The target is acyl-CoA thioesterase I from Pseudomonadota: MHTISAYVRSIAFLAFMLLCWPALASQNTLLVVGDSLSAAYGVPSETAWVQLLRDRLEDRGMPWRVVNASISGETTDGGLRRLPGLLDKNKPDVVILELGGNDGLRGFPPEVIESNLARMIELVQDNGAIPLIVGMQIPPNYGQRYTQMFADIFPNLSDRYDAVLVPFFLEGIYNEGGMMQDDGIHPTEEAQPMLLENLWGQLKPLLTKSNALLSDQ

The starting binder is a nanobody: QVQLQESGGGLVQPGSSLRLSCAASGFDFSLNGMHWVRQAPGKGPEWVSIIFYDPDDTNYATSVKGRFSISRDNPSKTLYLQMNSLRPEDSAVYYCARGDLEVPPGAMLANLQLYRGQGTQVTVSS

Predicted structure:
Amino acid sequence: MHTISAYVRSIAFLAFMLLCWPALASQNTLLVVGDSLSAAYGVPSETAWVQLLRDRLEDRGMPWRVVNASISGETTDGGLRRLPGLLDKNKPDVVILELGGNDGLRGFPPEVIESNLARMIELVQDNGAIPLIVGMQIPPNYGQRYTQMFADIFPNLSDRYDAVLVPFFLEGIYNEGGMMQDDGIHPTEEAQPMLLENLWGQLKPLLTKSNALLSDQ
Amino acid sequence: QVQLQESGGGLVQPGSSLRLSCAASGFDFSLNGMHWVRQAPGKGPEWVSIIFYDPDDTNYATSVKGRFSISRDNPSKTLYLQMNSLRPEDSAVYYCARGDLEVPPGAMLANLQLYRGQGTQVTVSS
Repeated sequence: MHTISAYVRSIAFLAFMLLCWPALASQNTLLVVGDSLSAAYGVPSETAWVQLLRDRLEDRGMPWRVVNASISGETTDGGLRRLPGLLDKNKPDVVILELGGNDGLRGFPPEVIESNLARMIELVQDNGAIPLIVGMQIPPNYGQRYTQMFADIFPNLSDRYDAVLVPFFLEGIYNEGGMMQDDGIHPTEEAQPMLLENLWGQLKPLLTKSNALLSDQ
Repeated sequence: QVQLQESGGGLVQPGSSLRLSCAASGFDFSLNGMHWVRQAPGKGPEWVSIIFYDPDDTNYATSVKGRFSISRDNPSKTLYLQMNSLRPEDSAVYYCARGDLEVPPGAMLANLQLYRGQGTQVTVSS
């Protein structure tokens, strides 16, 4: 009589399928921790660069979950306070750090901005994730000394932590007609594809490498 | 509840001096770069000067360089503008301001990304 043995095998098979389910549904996570440039300030959310990124990943069959934790007006201090909870909740594989522009516009000490960003990079790396640093510049009317000190933060951190860098997020945007809103700071809807392109060259290898082979190490 | 309140404006003759003051509250004044901006009747706002957390770190618009001097007193949370050799074209409402990316579109200084006070009138008339 194998009736009980048949039930045990059926239950064991069903339990095995349930235990394997997370692996079959496995999806890498990209976390975006940014400010108004990533929070779709003044543009429809469906046309914002983070949504364009999701669309591109779907179109290319790249199974990444994109979590946008960006907050308009966020500073590096605010981002640093939120980051531990975001890392714990989302368990990301790649983290985009797009912060510091608000700190710069407020004229905060560059060493404080750099220290906050450095700590965020360390937290990302300590959690086994890959940081992507988004470089920023502020308007030249702030003077050459401050603007140079600010702009240098991002490549200095990239060199210090061997972290991937987007040199300037607004490259080809900030001084082009129709690409900036009336405030002169926030990109238009028409600029959103260019924001994505400014990131894509540095981001794509991380999403491919992390998805396929970086886990061997 | 960021508050900026300018004072010290008035009517003066060309060549005169004035010192403007700005009382600040509701934010960490000592960490913020502070600006002066001015607006003449019927014109757009014009940026005048900035001072950083390091008070020796300053910058000026070319139209006022050498005549105006920005300073701050962090214990009293006060920003100053010393205006010397005043000219009729310096006549404007002068605003104390702080950088702020969240200034709503259409606000008076939104195109400069500056949060400003109510202003103080300076009139230079012969």

The site is partly helix and partly loop. It includes target Leu105 through Glu111, with charged Arg106 among them, a second stretch around Tyr142 and Tyr146, and a loop carrying Ile185. All three CDR loops of the binder touch it. Numbering is sequential along each chain and follows no antibody scheme.

All structures and outcomes here are computed predictions, plausible but untested by experiment. Each step modifies the incumbent, the best design so far, and is judged against it.

## Step 1

Binder Asn32 to Arg and Pro105 to Glu give a far poorer predicted binder. In the incumbent, Asn32 in CDR1 rests on target Phe108, while Pro105 in CDR3 grazes target Tyr41. The variant cannot be placed reliably, so repulsion between the new arginine and target Arg106 is only a guess.

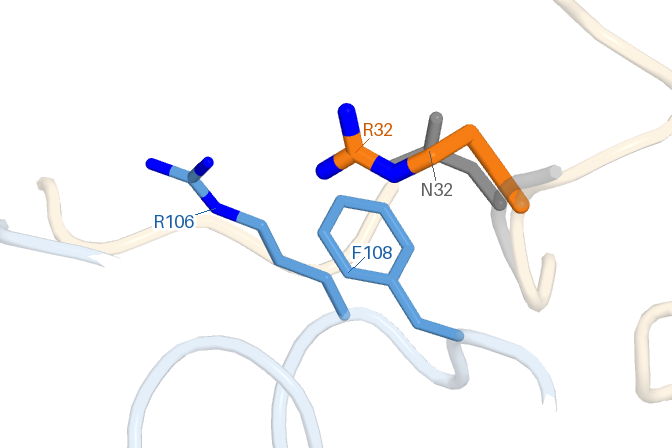
Asn32 to Arg near target Arg106 and Phe108, with the old side chain gray, the new one orange and target residues blue. Throughout, dashed lines are the polar contacts of just the one model drawn; the text counts only contacts that most of the models share.

## Step 2

With Gly33 to Leu and Leu101 to His, the design is a poorer predicted binder, and its pose is uncertain. The incumbent's Gly33 shares a backbone hydrogen bond with target Arg106, and its Leu101 lies against target Asn102, Leu105 and Ile185. Crowding that close backbone approach or losing nonpolar contact could be responsible.

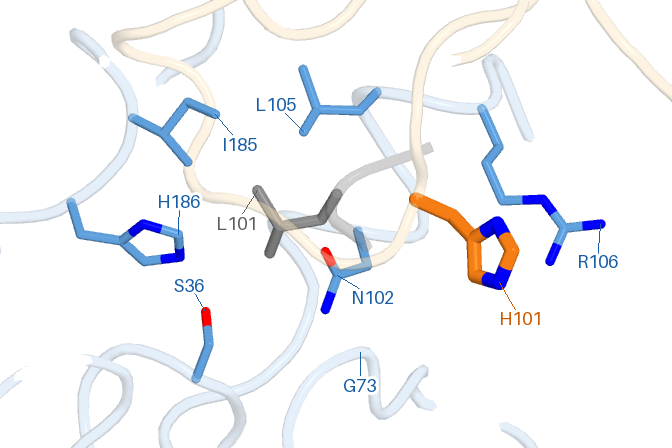
Leu101 to His among target Asn102, Leu105 and Ile185.

## Step 3

Swapping Asn32 to Gln and Tyr53 to Arg makes a far poorer predicted binder. Tyr53, in CDR2, lies on target Pro109 and Pro110 and hydrogen-bonds to target Glu111. Aromatic rings suit proline surfaces, which arginine may cover less well, but there is no dependable pose to check.

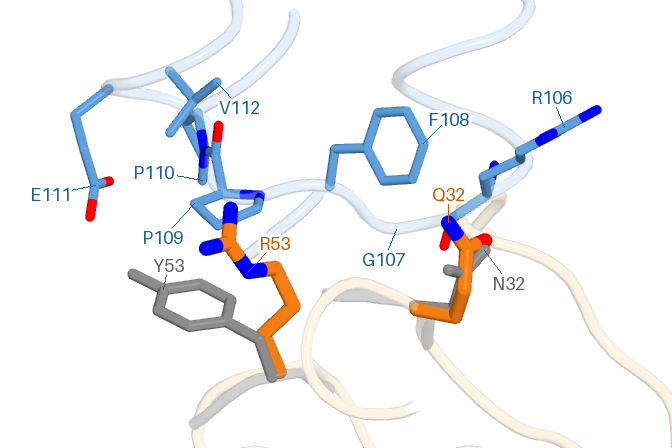
Tyr53 to Arg and Asn32 to Gln, overlaid on the incumbent's pose along target Arg106 to Val112.

## Step 4

Asn59 to Phe with Gly99 to Arg also yields a far poorer predicted binder. Asn59 in CDR2 skims target Asn141 to Gly143, and Gly99 in CDR3 skims target Leu105 and Arg106. No convincing pose emerges, perhaps because one or both positions lack room for a large side chain.

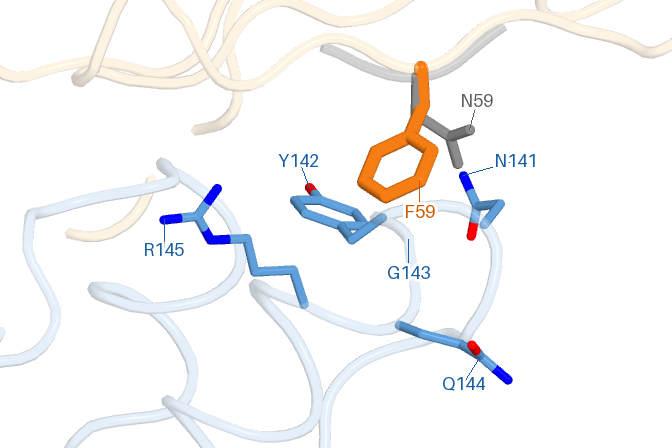
Asn59 to Phe, overlaid on the incumbent's pose beside target Asn141 to Arg145.

## Step 5

Gly33 to Ala and Pro105 to Val produce a better predicted binder, which becomes the incumbent. Ala33 keeps the backbone bond to target Arg106, Val105 still only grazes target Tyr41, and binder Gln113 gains contact with target Leu105. Alanine may steady the backbone while remaining small enough to fit, though neither swap is tested alone.

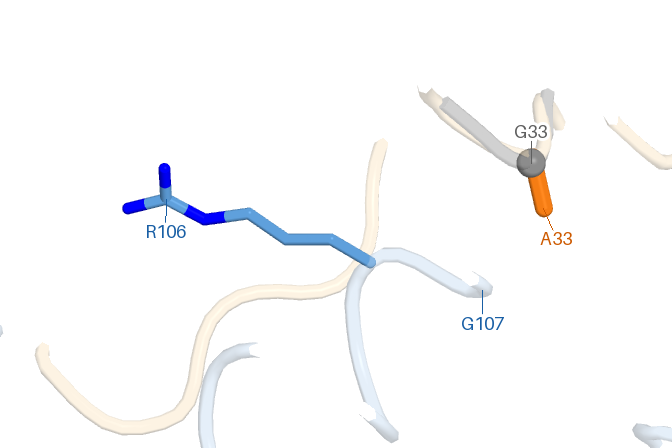
Gly33 to Ala beside target Arg106 and Gly107.

## Step 6

Phe52 to Met plus Glu102 to Phe is a better predicted binder, and both swaps carry forward. Met52 retains the contacts with target Gly107, Tyr142 and Tyr146. The pose shifts, and binder position 102 leaves target Ser72 and Gly73 for Leu105 and Ile185, a nonpolar patch that plausibly suits phenylalanine.

Binder Leu101 and Gln113 lose some packing, but CDR2 gains: Tyr53 reaches target Tyr146, Asp54 forms a salt bridge with target Arg145, and Asn59 hydrogen-bonds to the backbone of target Asn141.

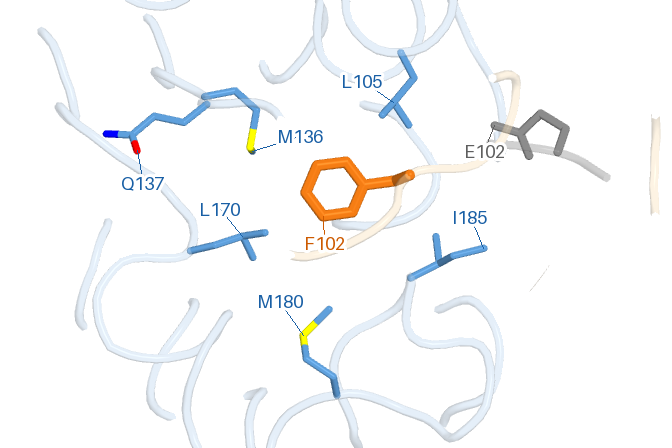
Glu102 to Phe near target Leu105 and Ile185, with the old binder overlaid on the new pose.

## Step 7

A far poorer predicted binder results from Ala33 to Glu and Leu101 to Phe. The incumbent's Leu101 now only brushes target Leu105, while its Ala33 holds the backbone of target Arg106. Glutamate may be too large there despite its complementary charge, although the variant has no reliable pose.

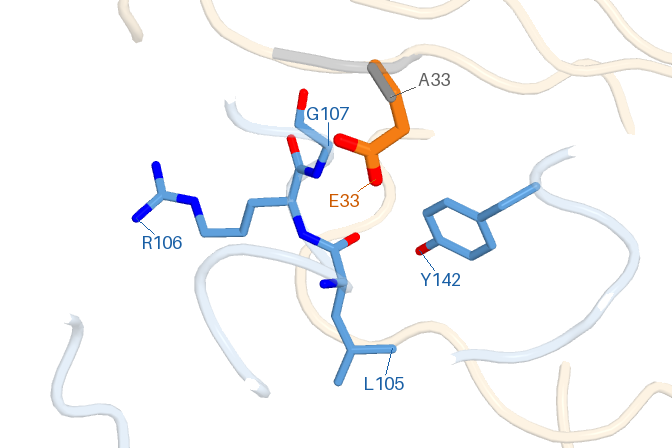
Ala33 to Glu among target Leu105, Arg106, Gly107 and Tyr142.

## Step 8

Asn32 to Tyr and Leu109 to Pro leave a comparable predicted binder, so the incumbent stays. Tyr32 settles against target Arg106 and Phe108, which asparagine hardly reaches, and binder position 109 has no lasting contact either way. Binder Asp57 loses a salt bridge to target Arg145, possibly cancelling the gain.

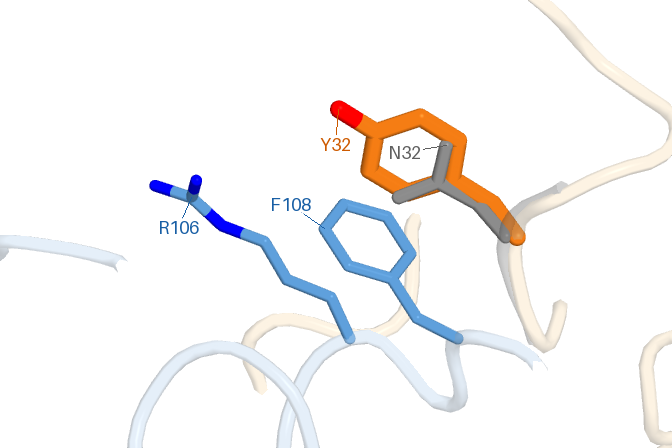
Asn32 to Tyr beside target Arg106 and Phe108.

## Step 9

Changing Asn59 to Asp and Ala110 to Gly gives a far poorer predicted binder. Position 59 loses its hydrogen bond to target Asn141, and position 110 its contact with target Asp183. Binder Gly99 also loses a backbone bond to target Arg106, and Phe102 leaves target Leu105. Aspartate's side chain cannot donate a hydrogen bond, and glycine may loosen CDR3; either could matter.

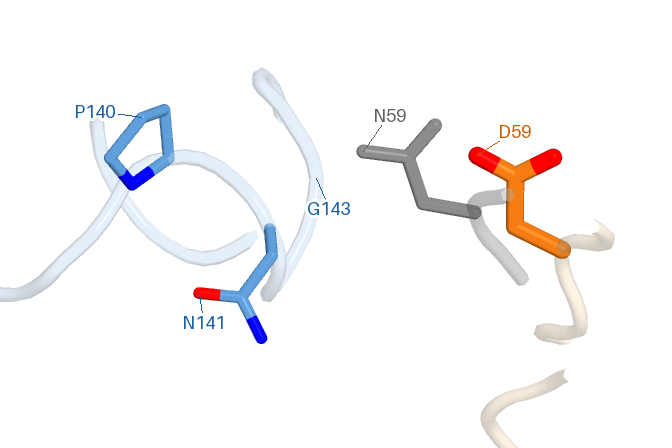
Asn59 to Asp near target Pro140, Asn141 and Gly143.

## Step 10

The variant with Asn32 to Asp and Asp100 to Thr is a poorer predicted binder. Asp32 gains a salt bridge to target Arg106, but Thr100 gives up both a bridge and packing with that arginine. Binder Gly99 and Phe102 lose the same contacts as in step 9. Moving the charge to CDR1 apparently does not cover these CDR3 losses.

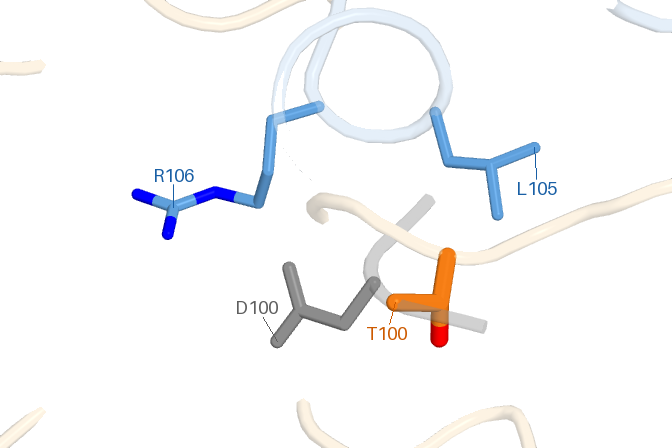
Asp100 to Thr beside target Leu105 and Arg106.

## Step 11

Ile50 to Leu and Asn111 to Asp make a poorer predicted binder. Leu50 keeps target Tyr142 and adds Asn141, but binder position 111 trades packing on target Ile185 for a probably repulsive place near target Asp183. Both CDR2 salt bridges to target Arg145 vanish, as does binder Asp100's packing on target Arg106.

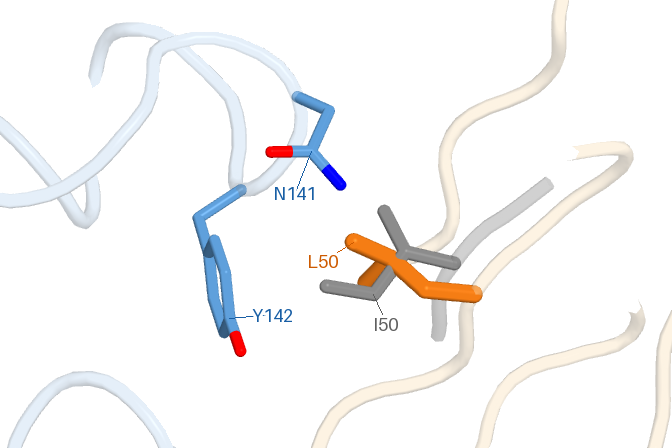
Ile50 to Leu beside target Asn141 and Tyr142.

## Step 12

Leu31 to Met and Leu101 to Ala make a better predicted binder, the new incumbent. Met31 sits on target Pro109 as leucine does, and position 101 stays marginal. Binder Gly99 and Asp100 lose their polar links to target Arg106, and Ala110 leaves target Asp183. The contacts do not explain the improvement.

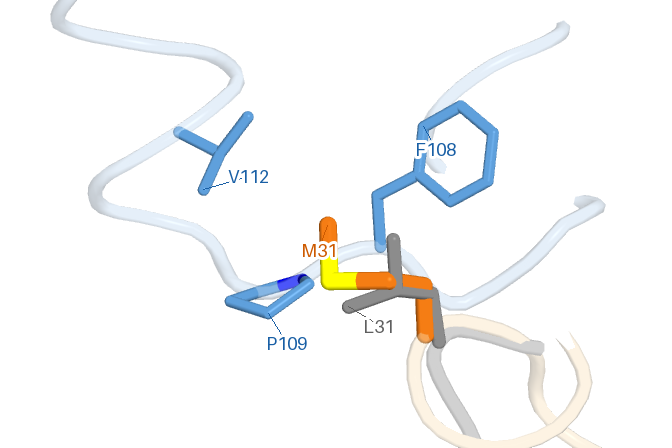
Leu31 to Met near target Phe108, Pro109 and Val112.

## Step 13

After Pro55 to Gly and Val103 to Ala, the design is a poorer predicted binder. Val103 covers target Pro139 and Ile185, whereas the shorter alanine barely reaches the surface. Position 55 makes no steady contact, but glycine could slacken CDR2. The pose shifts, and binder Asp54 loses its bridge to target Arg145.

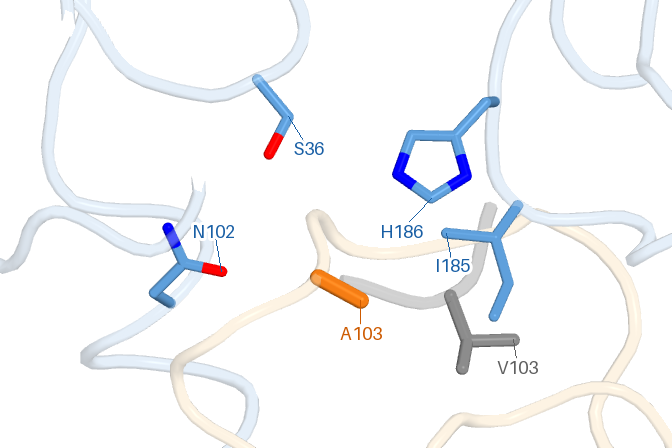
Val103 to Ala near target Asn102, Ile185 and His186, with the old binder overlaid on the new pose.

## Step 14

Met31 to Leu with Val103 to Leu is about as good a predicted binder as the incumbent, and is not kept. Either residue at 31 rests on target Pro109. Leu103 loses valine's packing, but binder Pro104 takes over target Pro139, which may compensate.

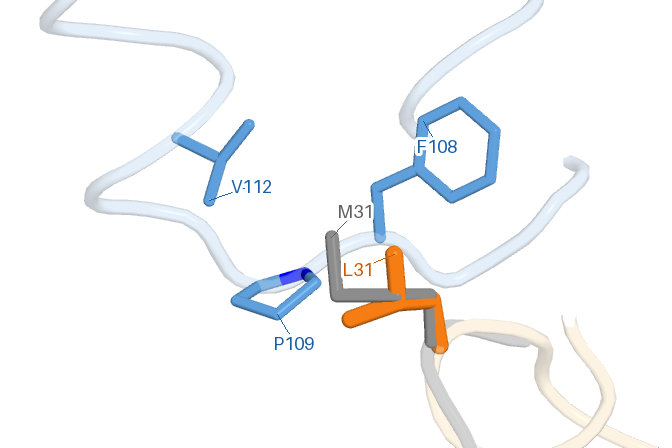
Met31 to Leu near target Phe108, Pro109 and Val112.

## Step 15

Together, Ala33 to Ile and Gly99 to Ser give a far poorer predicted binder. Both original residues lie close to target Arg106, with Ala33 bonded to its backbone. The variant finds no trustworthy pose, which again suggests little spare room here.

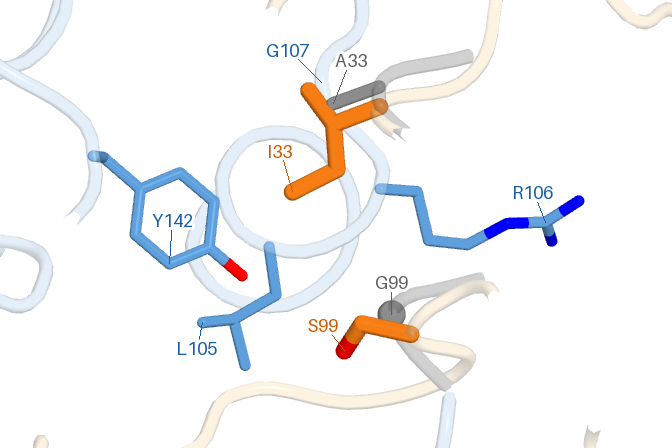
Ala33 to Ile and Gly99 to Ser among target Leu105, Arg106, Gly107 and Tyr142.

## Step 16

Tyr53 to Val and Gly99 to Arg yield a far poorer predicted binder. Val53 keeps target Pro109 but misses Pro110 and Tyr146, and Arg99 makes only glancing contact. The pose shifts, costing binder Asn32 its hydrogen bond and Arg98 its packing with target Arg106, and Asp54 its bridge to target Arg145. The missing ring, the added bulk or both may be responsible.

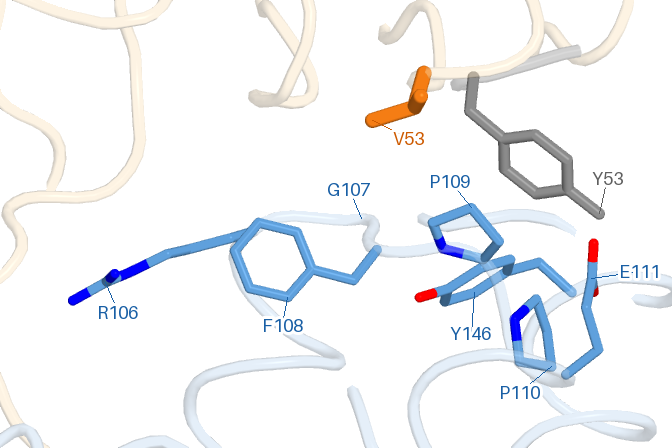
Tyr53 to Val near target Pro109, Pro110 and Tyr146.

## The final design

The best design, from step 12, is a far better predicted binder than the start: QVQLQESGGGLVQPGSSLRLSCAASGFDFSMNAMHWVRQAPGKGPEWVSIIMYDPDDTNYATSVKGRFSISRDNPSKTLYLQMNSLRPEDSAVYYCARGDAFVPVGAMLANLQLYRGQGTQVTVSS

It carries Leu31 to Met, Gly33 to Ala, Phe52 to Met, Leu101 to Ala, Glu102 to Phe and Pro105 to Val, and its interface is modelled with confidence.

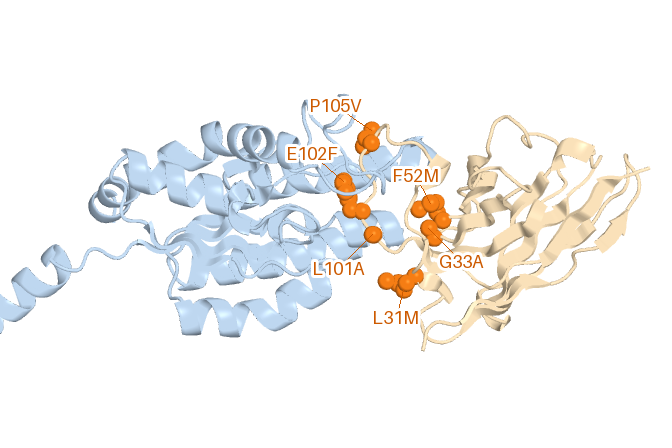
The final complex, with the target pale blue, the binder pale orange and side chains that differ from the start as orange spheres.

## What this target wants

Because the swaps come in pairs, preferences at single positions are inferred. Near target Arg106, the predictions favor small binder residues: alanine or glycine at 33, preserving the backbone hydrogen bond, and glycine at 99.

They also favor covering the surrounding nonpolar surfaces. Binder Tyr53 spans target Pro109, Pro110 and Tyr146, with methionine or leucine at 31 also on Pro109. Binder His35, Ile50 and Met52 gather around target Tyr142. In CDR3, Phe102 meets target Leu105, and Val103 meets target Pro139 and Ile185. The favored polar partners are binder Asp54 and Asp57 for target Arg145, Asn59 for the backbone of target Asn141, and Asn32 for target Arg106.

The predictions argue against larger residues at binder positions 33 and 99, removing the ring at 53, shrinking 103, and placing a negative charge at 59 or beside target Asp183. A new contact seems to offer little when these established ones are lost with it.